Biochemist: The target is a core-binding (CB) domain-containing protein from Halobacteria: MNEQKRLNAFESGTTVREAVRKYLDHRKNDCGLKQTTVDLEKRRLAYLVDYCDDQGINTISELASHDPDKYRSWRRTDAASEVDTLAESTVDSHMKTIVRFVKFARGREDE

The starting nanobody is: QVQLVESGGGMVQPGGSLRLSCAASGFDLGKRGMSWVRRAPGKGPEWVSTILSLFDIRSYADSVKGRFTISRDNAKNTLYLQMNSLKPEDTALYYCATRGLTGGKVHIHWGQGTQVTVSS

In silico complex, binder last:
Amino acid sequence: MNEQKRLNAFESGTTVREAVRKYLDHRKNDCGLKQTTVDLEKRRLAYLVDYCDDQGINTISELASHDPDKYRSWRRTDAASEVDTLAESTVDSHMKTIVRFVKFARGREDE
Amino acid sequence: QVQLVESGGGMVQPGGSLRLSCAASGFDLGKRGMSWVRRAPGKGPEWVSTILSLFDIRSYADSVKGRFTISRDNAKNTLYLQMNSLKPEDTALYYCATRGLTGGKVHIHWGQGTQVTVSS
């Protein structure tokens, strides 16, 4: 369930946390996105970081080879209880940010 | 072994304040999203507040916004809930909680809770 991907654009040991900071700076400063959009992506990626810490995923290489369905299940469940879960369409929207982030971190944002 | 131990509950008059603590062990609280959840007598769980590890992003249920503040002290591995302007409807057993994924299933860790009673 892991596969070394094309991470030559980033050092192989780049942490998920380091990459998130660089991605958000890029979105704001290079892409010119409004702060409200950057803040939305920031919240979505903060959940990803919490998941990664829980799962022992430290580097972009490890994240890129991780099964995304495990994150979807984790994100969908509210910490409050089994009663309140996110709709799959809401999680799908969050996954768009995660996919863009991973492509950026692998040097493939334009693909 | 993840363990969460809540404390700081008690009896207080309406308008009063309390500060709840949640001591965590078995994991680094500063690297996990943490939540407060409460359960009033005869009712199901109600989400109160969450703090995410990166950027300390905080969120609150509408019923507590402006009155409650979630925070943490990473050096003490402890989560806090400062509760001000307490109302009788805040009476509940309060738990801190965090999520984990074990065997493909989400698992919620929480302690035994601390009782908050708001009455005149």

Where do they meet?

Structural biologist: Numbering each chain sequentially, the nanobody's CDR1 and CDR2 face target helices around Lys42, Tyr47 and Asp50, while CDR3 reaches target Trp74 and the following loop. All structures and binding effects here are computed, not measured.

Biochemist: Suppose the first step puts serine in place of Ile57. What happens to binding?

Structural biologist: Predicted binding decreases, so the starting design remains the current lead. Isoleucine in CDR2 rests against target Lys42 and Arg43, probably using their hydrocarbon stems. The serine variant cannot be placed reliably, leaving its contacts unknown.

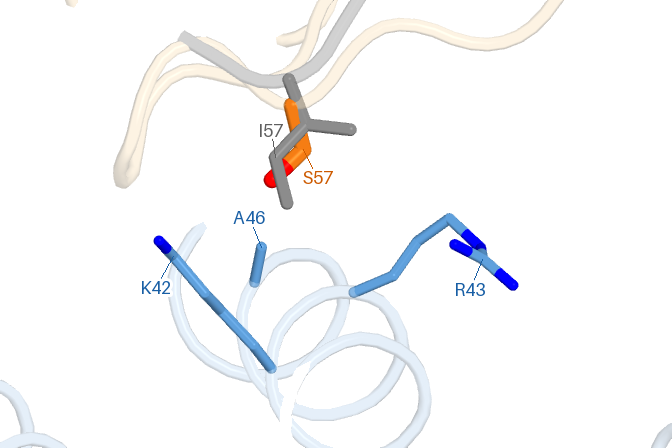
Serine in place of Ile57 near target Lys42, Arg43 and Ala46, with the old side chain gray, the new orange and target residues blue. Throughout, dashed lines are the polar contacts of just the one model drawn; the text goes by what most predictions agree on, which may be fewer bonds.

Biochemist: Should serine in place of Gly100 go into affinity maturation?

Structural biologist: Yes, it boosts modelled binding and is carried forward. Either residue only grazes target Asp54, but binder Leu101 gains a backbone hydrogen bond to target Gln55, and binder Trp110 meets target Glu82. Perhaps serine steadies CDR3.

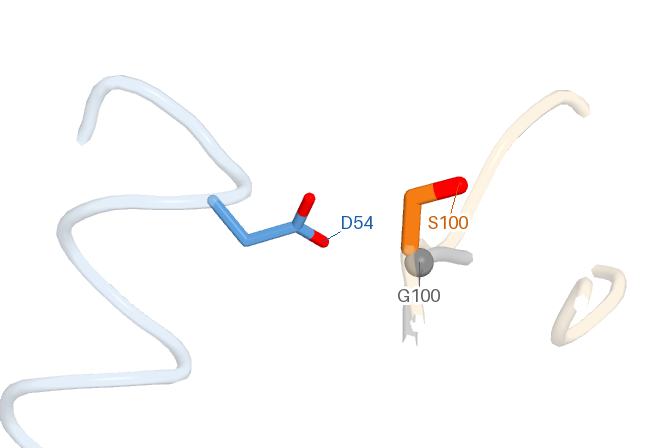
Serine in place of Gly100, near target Asp54.

Biochemist: Does tryptophan in place of Ser59, with leucine in place of Arg99, grip more tightly?

Structural biologist: Seemingly not; the predicted grip loosens. Tryptophan adds packing against target Arg43 and Tyr47, while binder Ile57 loses that arginine. Leucine gives up a salt bridge to target Asp78 and a hydrogen bond to target Trp74's backbone. Either mutation could be responsible.

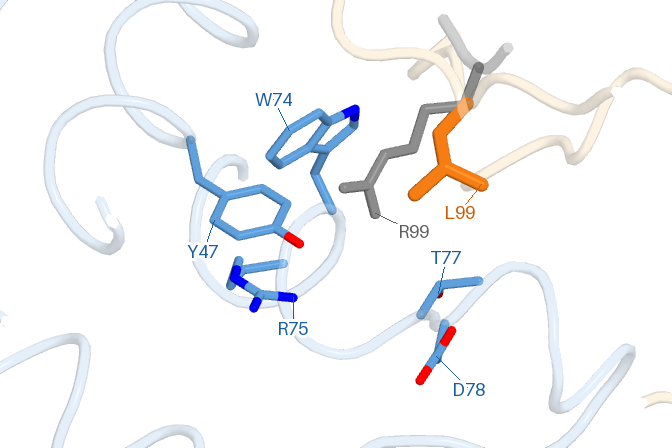
Leucine in place of Arg99, near target Trp74, Thr77 and Asp78.

Biochemist: Can I order isoleucine in place of Arg99 without losing binding?

Structural biologist: Yes, binding is expected to hold steady, though the current lead keeps arginine. Isoleucine lies against target Thr77, Asp78 and Ala79, which may offset the lost polar bonds.

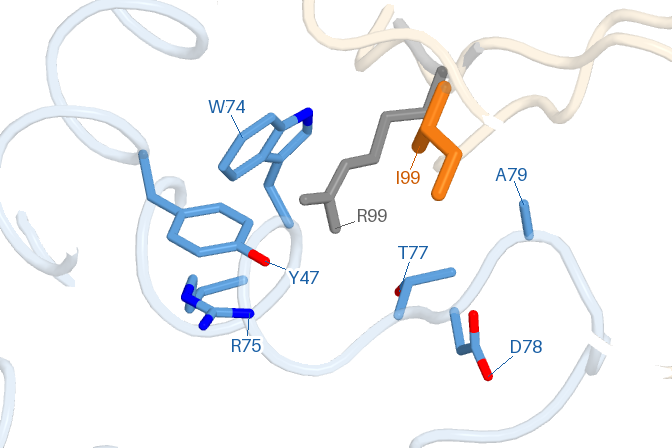
Isoleucine in place of Arg99, near target Thr77, Asp78 and Ala79.

Biochemist: Does lysine in place of Arg99 weaken the interaction?

Structural biologist: No, the computed interaction tightens greatly, and lysine joins the current lead. It forgoes the bridge to target Asp78 but hydrogen-bonds to the backbone of target Thr77 as well as Trp74. It also avoids arginine's close approach to target Arg75, plausibly easing repulsion.

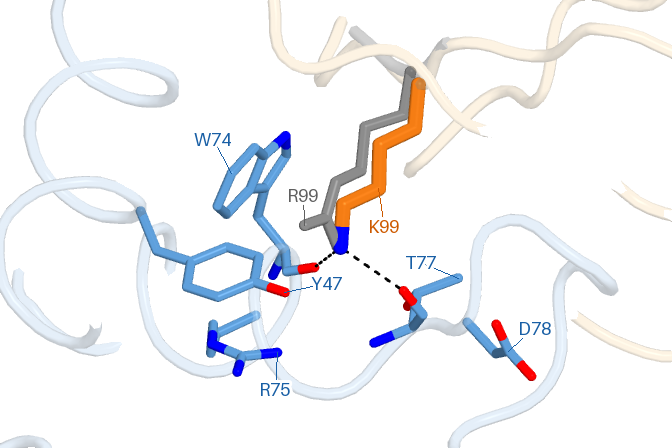
Lysine in place of Arg99, near target Trp74, Arg75 and Thr77.

Biochemist: What happens with tyrosine in place of Arg32 and isoleucine in place of Leu52?

Structural biologist: Predicted binding falls sharply. Tyrosine hydrogen-bonds to target Asp54, which arginine only brushes here, and isoleucine keeps leucine's contacts with target Ala46 and Tyr47. These contacts don't explain the loss.

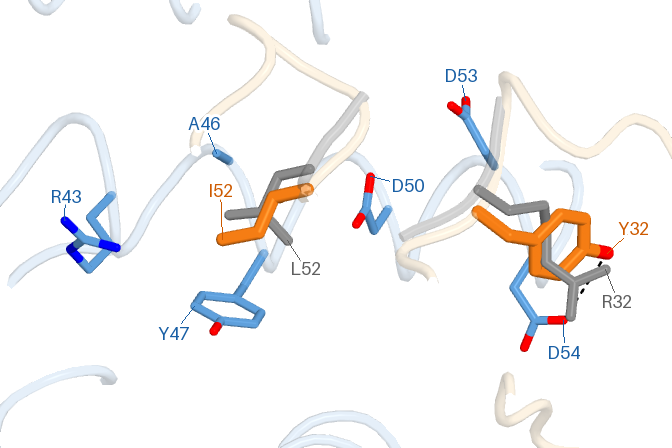
Isoleucine in place of Leu52 and tyrosine in place of Arg32, near target Ala46, Tyr47 and Asp54.

Biochemist: Does valine in place of Arg58 belong in a maturation round?

Structural biologist: It's optional; modelled binding is about the same, so arginine stays. This CDR2 position goes from no consistent contact to a backbone hydrogen bond with target Arg43, without evident benefit.

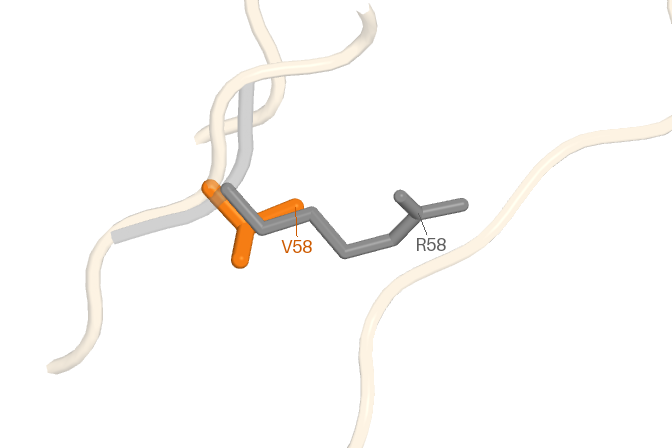
Valine in place of Arg58, with no target residue close enough to draw.

Biochemist: Does the variant with alanine in place of Lys99 hold on more tightly?

Structural biologist: No, its predicted hold is far looser. Alanine touches target Ala79, but its methyl group cannot reproduce lysine's hydrogen bonds to the target backbone at Trp74 and Thr77.

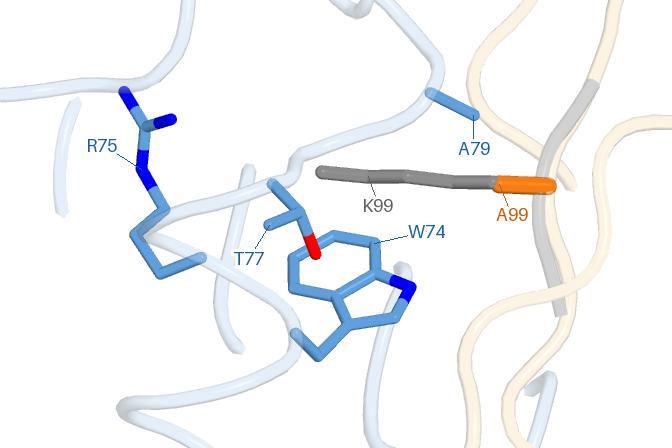
Alanine in place of Lys99, near target Trp74, Thr77 and Ala79.

Biochemist: Can I safely order tryptophan in place of Ala97 with histidine in place of Leu101?

Structural biologist: No, binding is expected to drop steeply. Tryptophan spreads over target Thr77 to Ala79, which alanine scarcely reaches, while binder Ile108 and Val37 lose their packing on that loop. Histidine trades target Lys70 for Trp74. Crowding is plausible, but neither mutation is isolated.

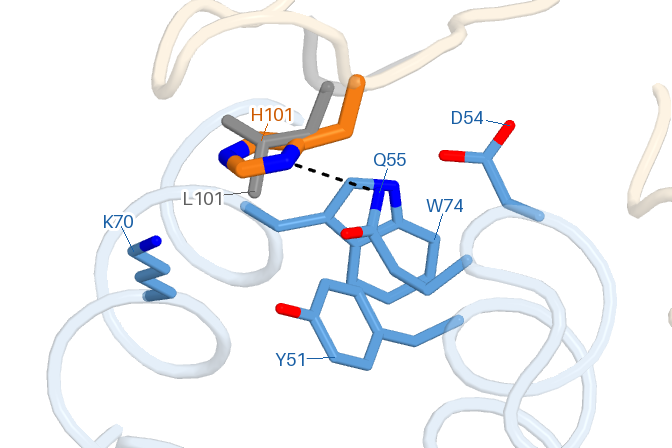
Histidine in place of Leu101, near target Gln55, Lys70 and Trp74.

Biochemist: Does tryptophan in place of Ser53 weaken the interaction?

Structural biologist: Yes, severely, in the prediction. This CDR2 serine hydrogen-bonds to target Arg17 and Asp50, whereas tryptophan merely leans on the arginine. A small hydroxyl seems to suit that charged pair.

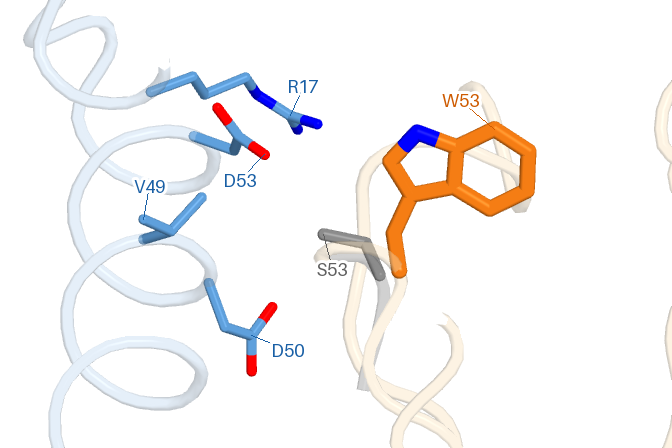
Tryptophan in place of Ser53, near target Arg17 and Asp50.

Biochemist: Suppose I introduce histidine in place of Ile108. What happens?

Structural biologist: Computed binding decreases. Isoleucine in CDR3 touches target Ala79 and Glu82, while histidine keeps only the alanine. Its flat, polar ring may fit this loop less well.

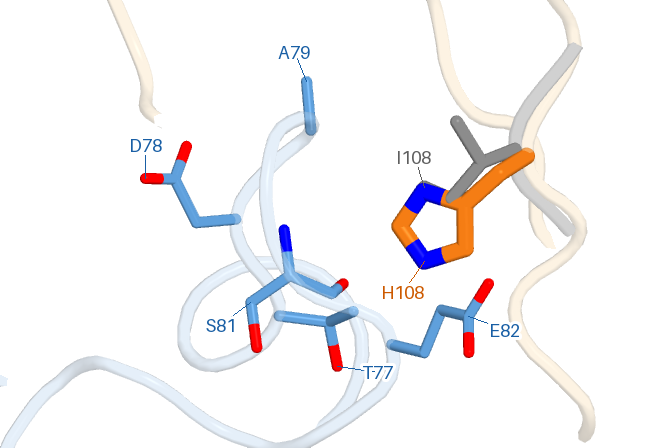
Histidine in place of Ile108, near target Ala79 and Glu82.

Biochemist: Should glutamine in place of Leu52 go into maturation?

Structural biologist: No, it badly undermines predicted binding. Both residues sit against target Ala46 and Tyr47, so the cost may come from burying an amide on a hydrophobic patch. Binder Ile108 also loses target Glu82.

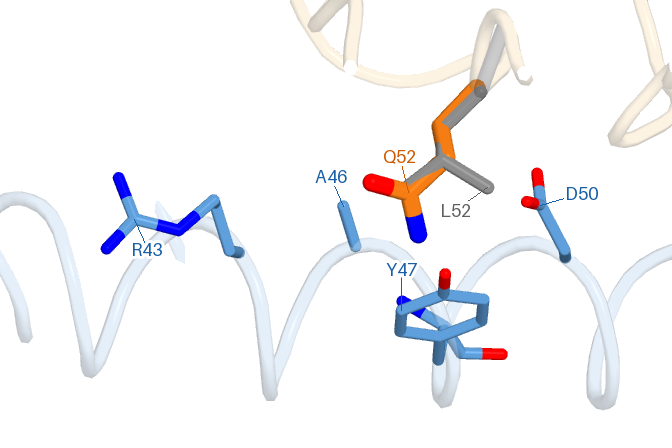
Glutamine in place of Leu52, near target Ala46 and Tyr47.

Biochemist: Does arginine in place of Lys31, with aspartate in place of Phe55, tighten the grip?

Structural biologist: Yes, as modelled, and both enter the current lead. Arginine in CDR1 forms a salt bridge with target Asp53, which lysine only skims. Aspartate in CDR2 exchanges packing on target Arg21 and Leu24 for a bridge to target Lys42. Charge pairing probably helps, but this step cannot divide the credit.

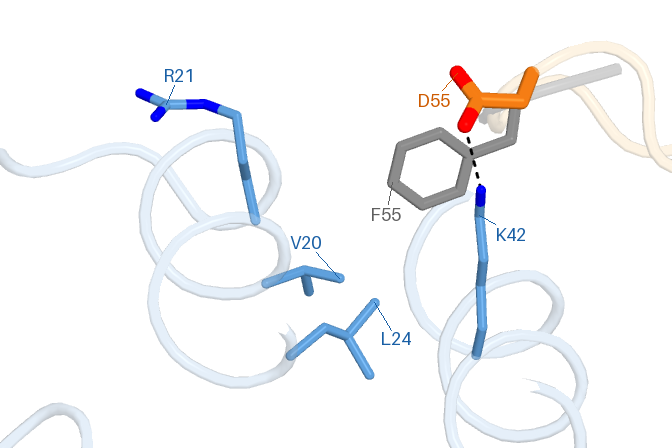
Aspartate in place of Phe55, near target Arg21, Leu24 and Lys42.

Biochemist: Can I order valine in place of Lys99 without worry?

Structural biologist: No, expected binding drops. Valine touches target Thr77 and bonds to target Trp74 through its own backbone, but lacks the amino group that seems to make lysine effective.

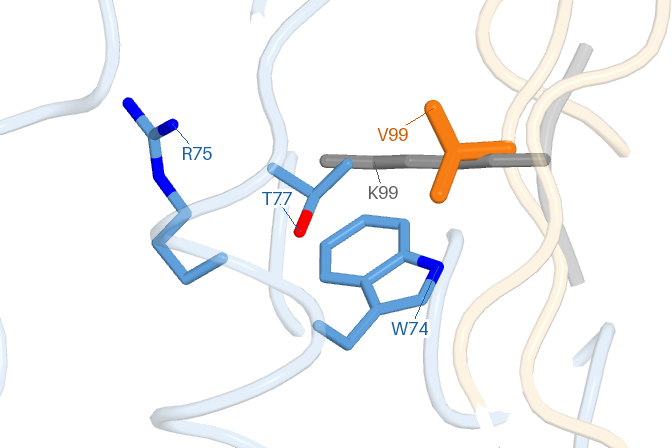
Valine in place of Lys99, near target Trp74 and Thr77.

Biochemist: Is the interaction weaker with tyrosine in place of Ser53?

Structural biologist: Yes, it is predicted to be much weaker. Tyrosine still hydrogen-bonds to target Arg17, but of serine's bonds to target Asp50 only the backbone one survives. Binder Arg32 also loses a salt bridge to target Asp54, suggesting that bulk disturbs the neighbourhood.

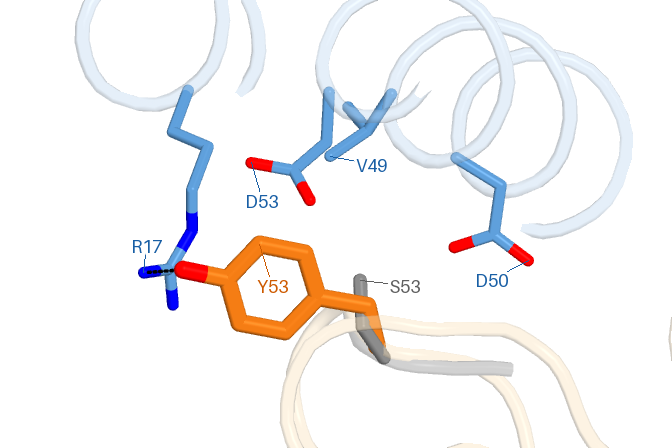
Tyrosine in place of Ser53, near target Arg17, Asp50 and Asp53.

Biochemist: What follows from tyrosine in place of Arg31 plus glutamine in place of Leu101?

Structural biologist: Modelled binding stays put, as does the current lead. Tyrosine touches target Asp53 without the salt bridge, while glutamine adds hydrogen bonds to target Tyr51 and Lys70's backbone. The effects may cancel, or both be small.

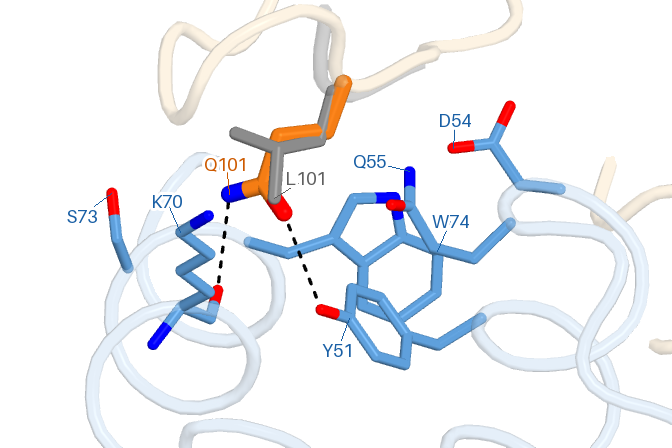
Glutamine in place of Leu101, near target Tyr51, Lys70 and Trp74.

Biochemist: Is histidine in place of Arg31 worth including in maturation?

Structural biologist: It's optional; predicted binding seems unaffected, and arginine remains. Histidine hardly reaches target Asp53, so that salt bridge appears dispensable.

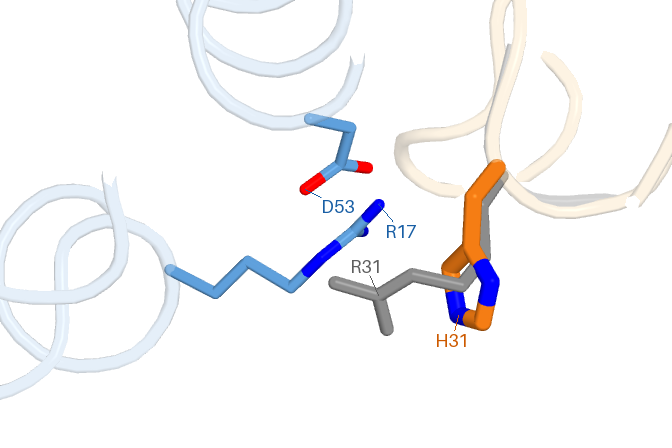
Histidine in place of Arg31, near target Arg17 and Asp53.

Biochemist: Does lysine in place of Ser53, with arginine in place of Leu101, hold more tightly?

Structural biologist: No, the computed grip loosens greatly, and the nanobody shifts. Lysine bridges to target Asp53 but loses serine's side-chain bonds and approaches the target's positive Arg17. Arginine bridges to target Asp54 but abandons leucine's backbone bonds and packing on target Tyr51 and Lys70. Either could contribute.

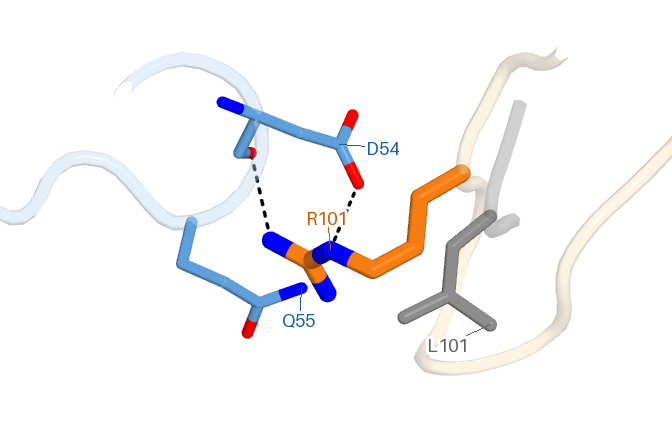
Arginine in place of Leu101 near target Asp54 and Gln55, with the old binder overlaid on the new pose.

Biochemist: Which design comes out best?

Structural biologist: The one carrying Arg31, Asp55, Lys99 and Ser100, which has a confidently modelled interface and is predicted to bind far better than the start: QVQLVESGGGMVQPGGSLRLSCAASGFDLGRRGMSWVRRAPGKGPEWVSTILSLDDIRSYADSVKGRFTISRDNAKNTLYLQMNSLKPEDTALYYCATKSLTGGKVHIHWGQGTQVTVSS

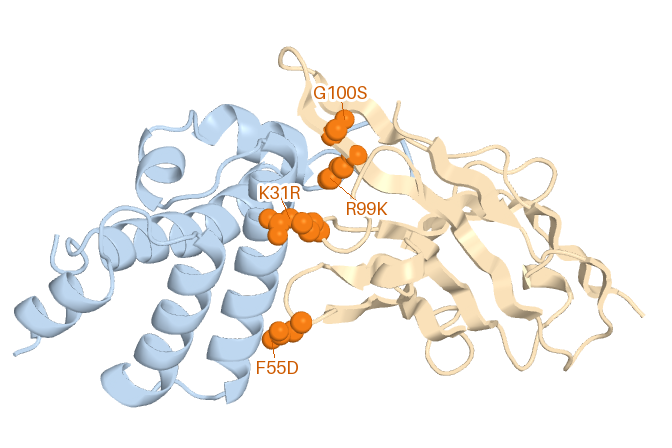
The final complex, target pale blue and binder pale orange, with side chains differing from the start as orange spheres.

Biochemist: So what does this target want from a binder?

Structural biologist: In CDR2, the predictions favor small, polar Ser53 against target Arg17 and Asp50, hydrophobic Leu52 on target Ala46 and Tyr47, and Ile57 along target Lys42 and Arg43. In CDR3, they favor Lys99 bonding to the target backbone, serine over glycine at 100, and Ile108 on the target loop. Asp55 and Arg31 are favored together, facing opposite charges, although position 31 is tolerant. They argue against bulk at 53, glutamine at 52, serine at 57, histidine at 108 and short nonpolar side chains at 99.